Scientist: A methionine lies on one of the target's helices, with arginines clustered nearby. The target is a DUF86 domain-containing protein from Chloroflexota: MLRLNKDLVCQKLIELAQYLDELEPLSAVSFEEYRADYVQRHAIEKLIELIVETASDINRHILETSGAAPPTTYFSTFDEIGAADILPKALTMRLASTTGLRNRLVHGYEKVEHQIVHRSLKPLIRDYRQYLVKLNDYVQSVKAG

The starting design is an 83-residue minibinder: MDVEERIKSLSKDELYFLLAFQGYRYVDYFDKIDLSGFSKKEIEEIIDNVKYDISEMDEDDEDLEDAKEFLEGLKEAYKERFQ

Predicted structure:
């Protein structure tokens, strides 16, 4: 079945919103507080992973309903959503960069530069909240078609 | 918007993040990227992340040559400004 499953997408958008709501207060701490608290850093890292993966899953589902070959990487799901004009290309360029951050956090044994992660939190939250709004608008528009 | 316009529309924090984690994907646009707003420490951090990415790439990784080219561009910009 290659139809858009709106209920599935809406459920995933709710999950993504919950992850962003959890991440936002953690992003408000100073870098000094962020550096000092490794439990908080692990929570942030897990939330970033969940956010990127959940959005990538939504992207993959949408792309599959268009008959395209499934994307093989998280990066390519965002790139292809932008190429299909489902989301603005400037937004998907910024979102695609978060897949590199996620890959570093998941695969690295060596130190992640804590300053880079902390500095990225506010733009990441802003961009994924834009994703929620625009993706919901897209899903609603499919009925109108 | 074309790629150059999208890169130019990024704030300094957005550009920092892109360069640190995906900059080599835009190596063909390197001379269009304005690095003048970054401190010495910020450029060093970007360079260190790119070095790490290269160290994790297999010899036949299709991005390896672009990543090396991007790193050399960063090193040249660093040398020109800070050495």

Colleague: That is the target's M93, and the arginines are its R94, R104, R119 and R126. Every structure and outcome here is computed, not measured.

Scientist: The first step swaps V3M, D13R and Y52E, across the binder's first three helices. Stronger, weaker or unchanged?

Colleague: Predicted much weaker. V3 grazes the target's M93, D13 forms a salt bridge with its R119, and Y52 rests against its R104. The variant cannot be placed reliably. An arginine facing R119 may be repelled, but no single swap can be blamed.

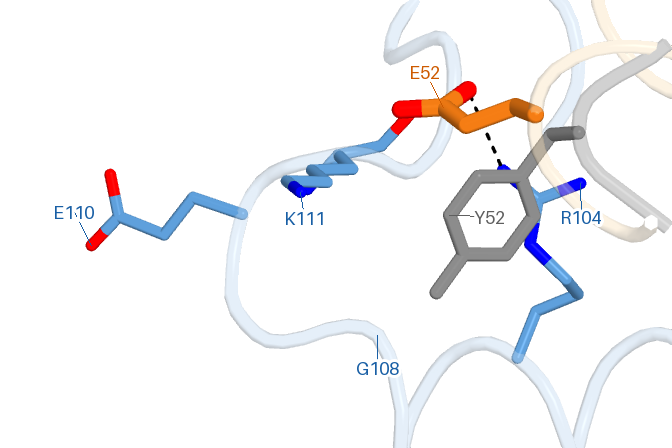
Y52E near target R104 and K111, with the old side chain gray, the new one orange and target residues blue. Each close-up shows one of several predicted models, with close polar atoms joined by dashes; the text counts only contacts that most of the models share.

Scientist: Would E14Q, in helix 2, be preferred over the starting design?

Colleague: No, the start is predicted to bind better. E14 forms salt bridges with the target's R94 and R126, despite the acidic D127 nearby. Glutamine keeps the shape without the charge, and the binding mode becomes uncertain, suggesting the charge matters.

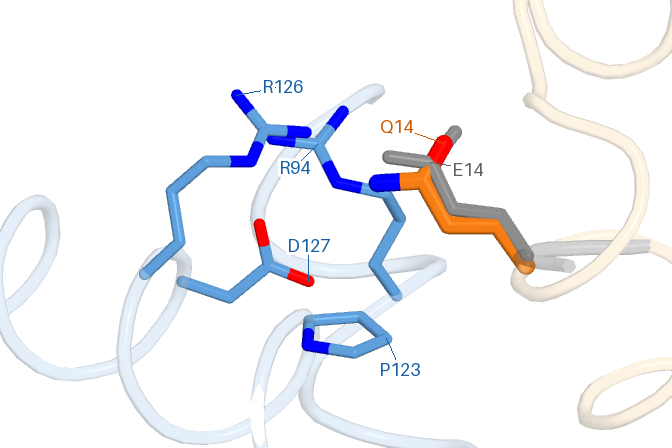
E14Q with target R94, R126 and D127.

Scientist: How would you classify A20R, in the same helix?

Colleague: Strongly affinity-reducing, by prediction. A20 makes no lasting contact, and the variant has no dependable placement, so contacts cannot explain it. A long, positive side chain may fit poorly near the target's R104.

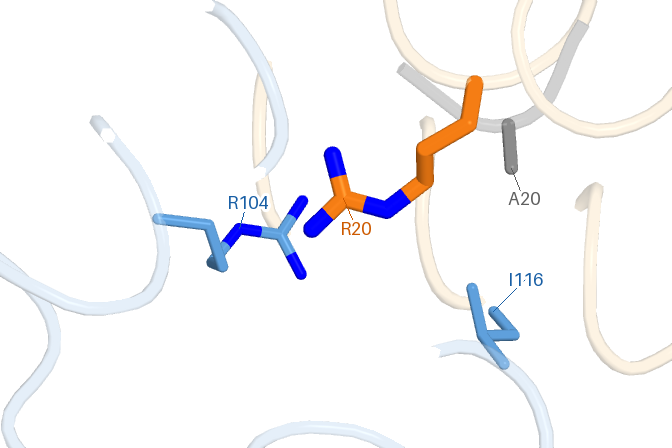
A20R laid onto the earlier pose, with target R104 and I116.

Scientist: What does F17L, also in helix 2, do to affinity?

Colleague: It raises predicted affinity greatly. Phenylalanine touches the target's S97, T98, L101 and S120, while leucine keeps only S120. Perhaps the ring crowds this spot and a smaller hydrophobic group lets the helix settle. This becomes the current lead.

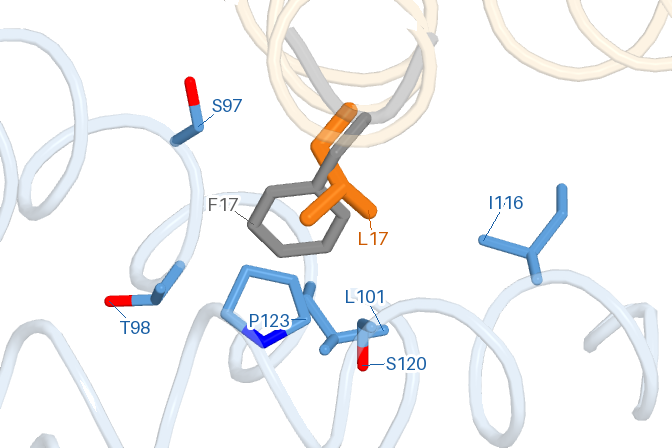
F17L with target S97, T98, L101 and S120.

Scientist: Which bin does L17Q fall into?

Colleague: Much weaker predicted binding. The contact moves from the target's S120 to its S97. Glutamine is close to leucine in size, so the likely cost is burying a polar amide.

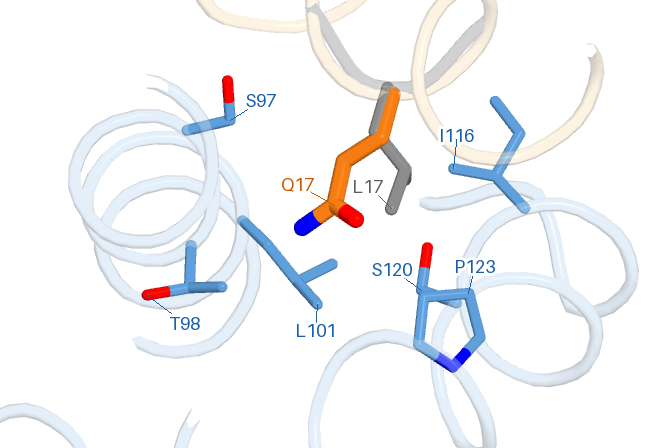
L17Q with target S97, L101 and S120.

Scientist: Would F21D in helix 2, with Y52L and D53R in helix 3, beat the current lead?

Colleague: No, the lead is predicted to bind better. F21 covers the target's G100, L101, R104 and I116; aspartate keeps G100 and hydrogen-bonds to N103. L52 meets the target's Y109 instead of R104, G108 and K111, and R53 loses the R104 salt bridge. The binder shifts, breaking its E14 salt bridges too, so the causes are entangled.

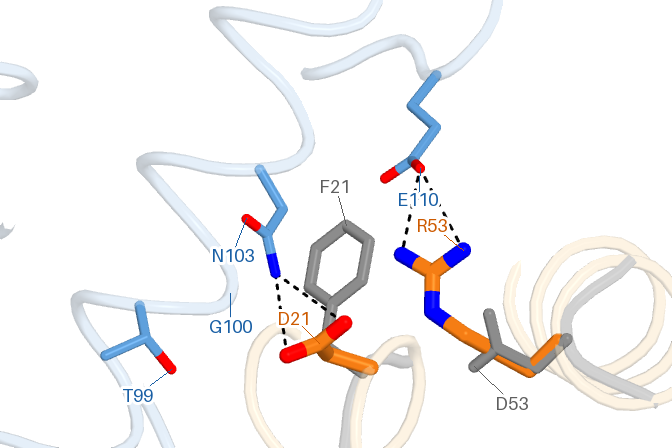
F21D and D53R near target G100, N103 and E110, with the old binder laid onto the new pose.

Scientist: How do you class E14S and Y52W together with Q22H, in the loop after helix 2?

Colleague: As strongly affinity-reducing in the model. S14 still touches the target's R94 but forms no salt bridges. Residue 22 trades the target's A96 for F75 and S97, with hydrogen bonds to the S97 and G100 backbone. W52 keeps the target's R104 and K111. Losing the acid is a plausible cause, though it is not isolated.

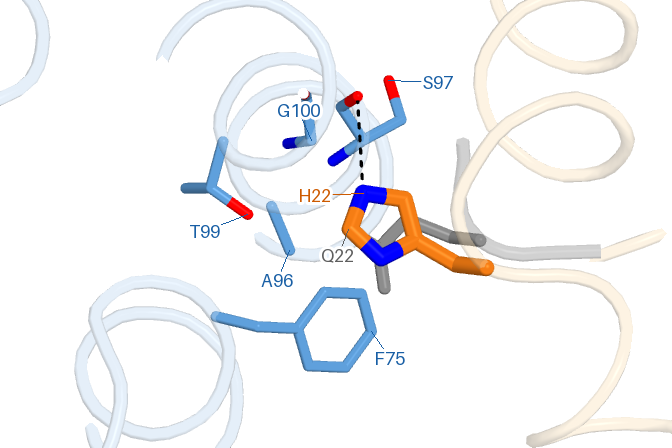
Q22H with target F75, A96, S97 and G100.

Scientist: What does Q22F do on its own?

Colleague: It lowers predicted affinity sharply. Glutamine lies against the target's A96, and phenylalanine adds F75, S97 and G100. Extra contact brings no benefit, perhaps because a rigid ring, like the histidine before it, is awkward here.

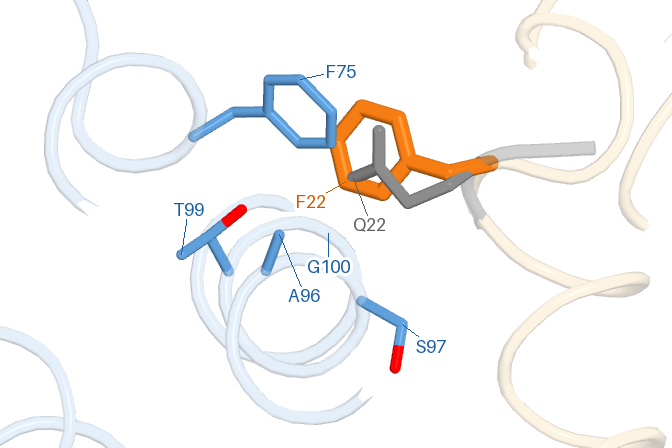
Q22F with target F75, A96, S97 and G100.

Scientist: Is M1Y, at the binder's N-terminus, stronger, weaker or unchanged?

Colleague: Predicted far weaker. Methionine just brushes the target's A90, and tyrosine holds no contact. So small a difference does not explain the drop.

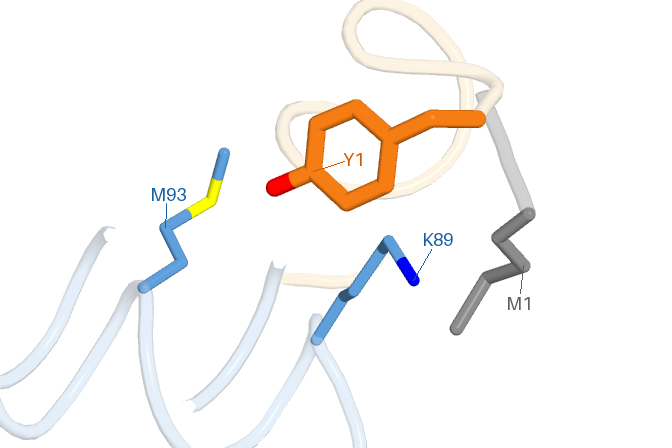
M1Y near target K89 and M93, with the old binder laid onto the new pose.

Scientist: Would E14R be preferred over the current lead?

Colleague: No, the lead is predicted to bind far better. A positive charge replaces the acid that pairs with the target's R94 and R126, and no trustworthy binding mode emerges. Repulsion is the likely reason.

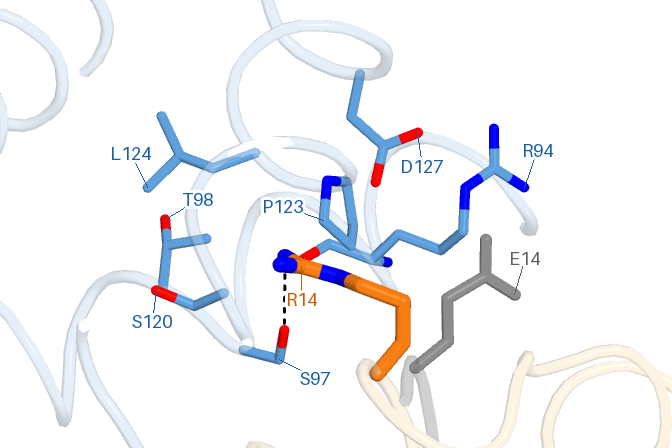
E14R with target R94, P123 and D127.

Scientist: Is Y16T, in helix 2, enhancing, reducing or neutral?

Colleague: Neutral, as predicted. Both side chains lie against the target's I116 and R119, and threonine adds a hydrogen bond to R119. The binder's L17 also gains contacts. The ring seems dispensable, but the lead keeps it.

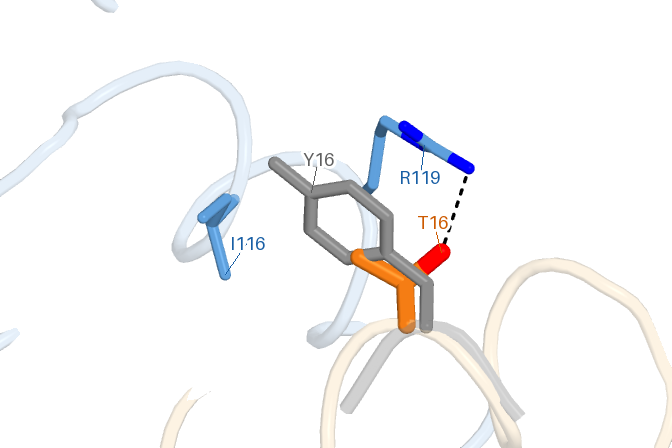
Y16T with target I116 and R119.

Scientist: What does E56H, in helix 3, do?

Colleague: Predicted affinity holds steady. Glutamate has no regular partner, and histidine only skims the target's Y109. The binder's Y52 gains a hydrogen bond to that residue's backbone, while its D53 loses the salt bridge to the target's R104. These may offset each other, and the lead stays.

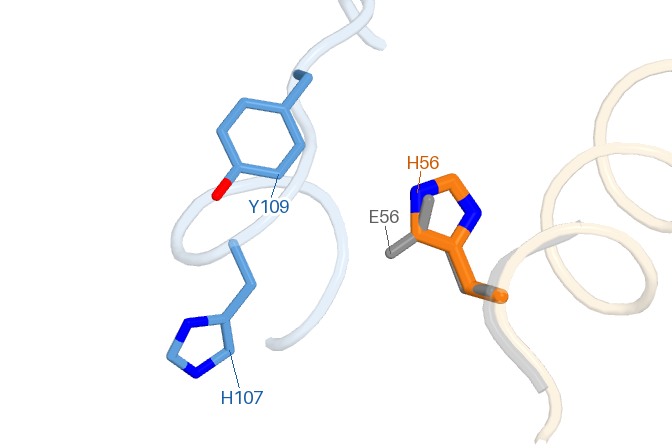
E56H with target H107 and Y109.

Scientist: Which bin for E14D?

Colleague: Stronger predicted binding. Aspartate still touches the target's R94 and pairs with R126, though the R94 salt bridge goes, as does the one from the binder's D53 to R104. The binder's L17 now reaches the target's P123, and F21 reaches S97. A shorter acid may seat the helix better while keeping the charge. This is now the current lead.

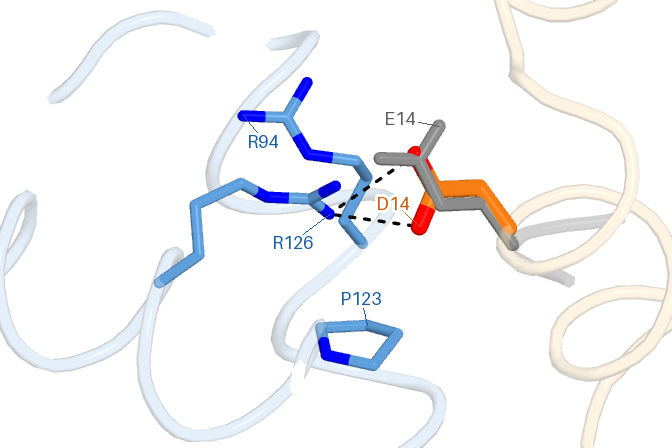
E14D with target R94, P123 and R126.

Scientist: With D14 in place, would L17Q be preferred?

Colleague: No, the lead is predicted to bind much better. Glutamine keeps the target's S120 but loses P123, and the binder's F21 leaves S97. Again the position appears to need a nonpolar side chain.

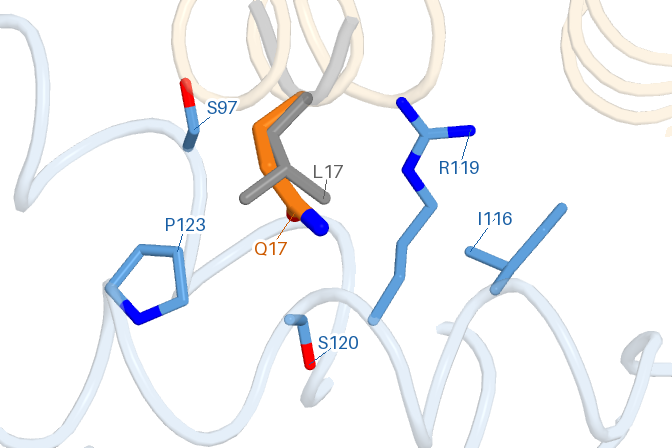
L17Q with target S97, S120 and P123.

Scientist: How would you classify N49S and D53N in helix 3, plus G73L in helix 4?

Colleague: Affinity-enhancing, by prediction. S49 keeps a hydrogen bond to the target's R104, and N53 adds one where D53 had lost contact. Residue 73 stays off the target, though leucine may steady the helix better than glycine. The credit cannot be divided, and all three join the current lead.

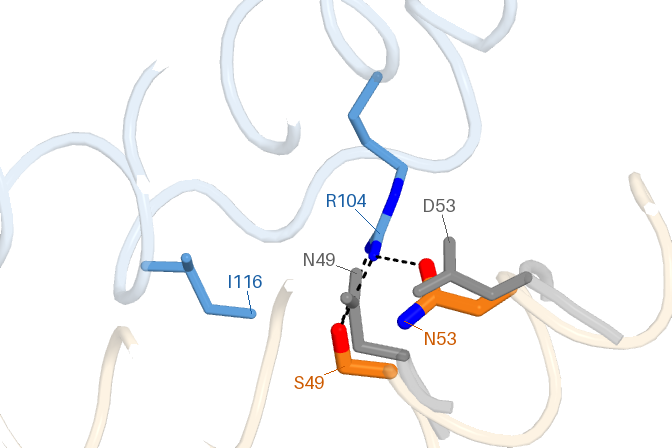
N49S and D53N with target R104 and I116.

Scientist: What does R25Q, in the loop after helix 2, do to affinity?

Colleague: It lowers predicted affinity. Both side chains touch the target's F75, and the binder's Q22 now does too, so the contacts offer no clear reason. Arginine's positive charge may suit the aromatic ring better.

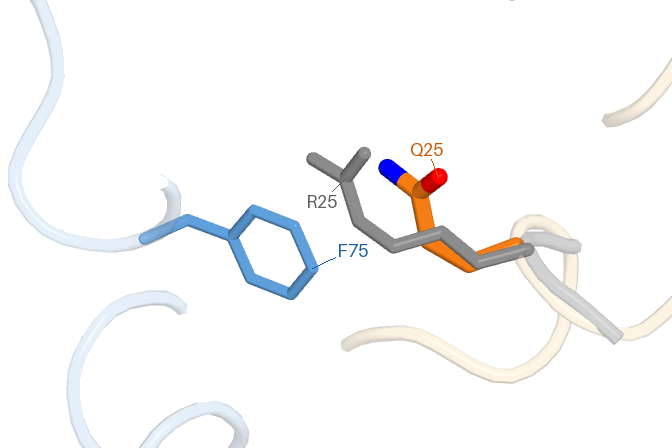
R25Q with target F75.

Scientist: Which design comes out best overall?

Colleague: The one carrying E14D, F17L, N49S, D53N and G73L, predicted to bind far better than the start, with a confidently modelled interface: MDVEERIKSLSKDDLYLLLAFQGYRYVDYFDKIDLSGFSKKEIEEIIDSVKYNISEMDEDDEDLEDAKEFLELLKEAYKERFQ

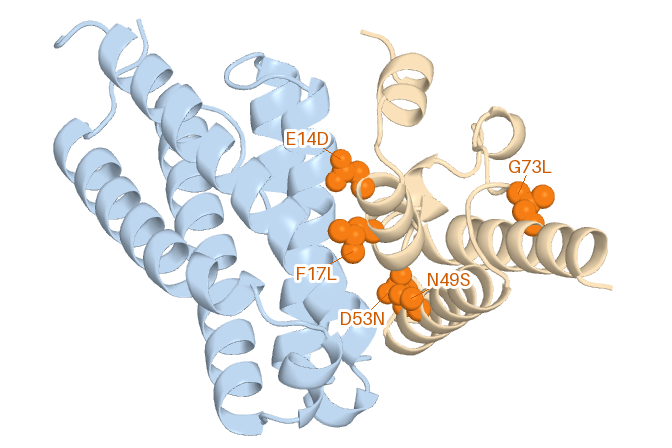
The final complex, target pale blue and binder pale orange, with side chains that differ from the start as orange spheres.

Scientist: So what does this target want from a binder?

Colleague: The predictions favor helix 2 as the anchor, with a short acid at binder position 14 facing the target's R126, and leucine at 17 against its S120 and P123. The best design also keeps F21 over the target's G100, L101 and I116, wraps its M93 with R6, L10, L18 and Y26, and pairs D13 and E42 with its R119, though none of these is tested alone.

Neutral hydrogen-bonding residues at binder positions 49 and 53 appear to suit the target's R104. Glutamine is favored at 22 and arginine at 25, while 16 and 56 tolerate the swaps tried. The predictions argue against losing or reversing the charge at 14, phenylalanine or glutamine at 17, arginine at 20, a ring at 22 and tyrosine at 1.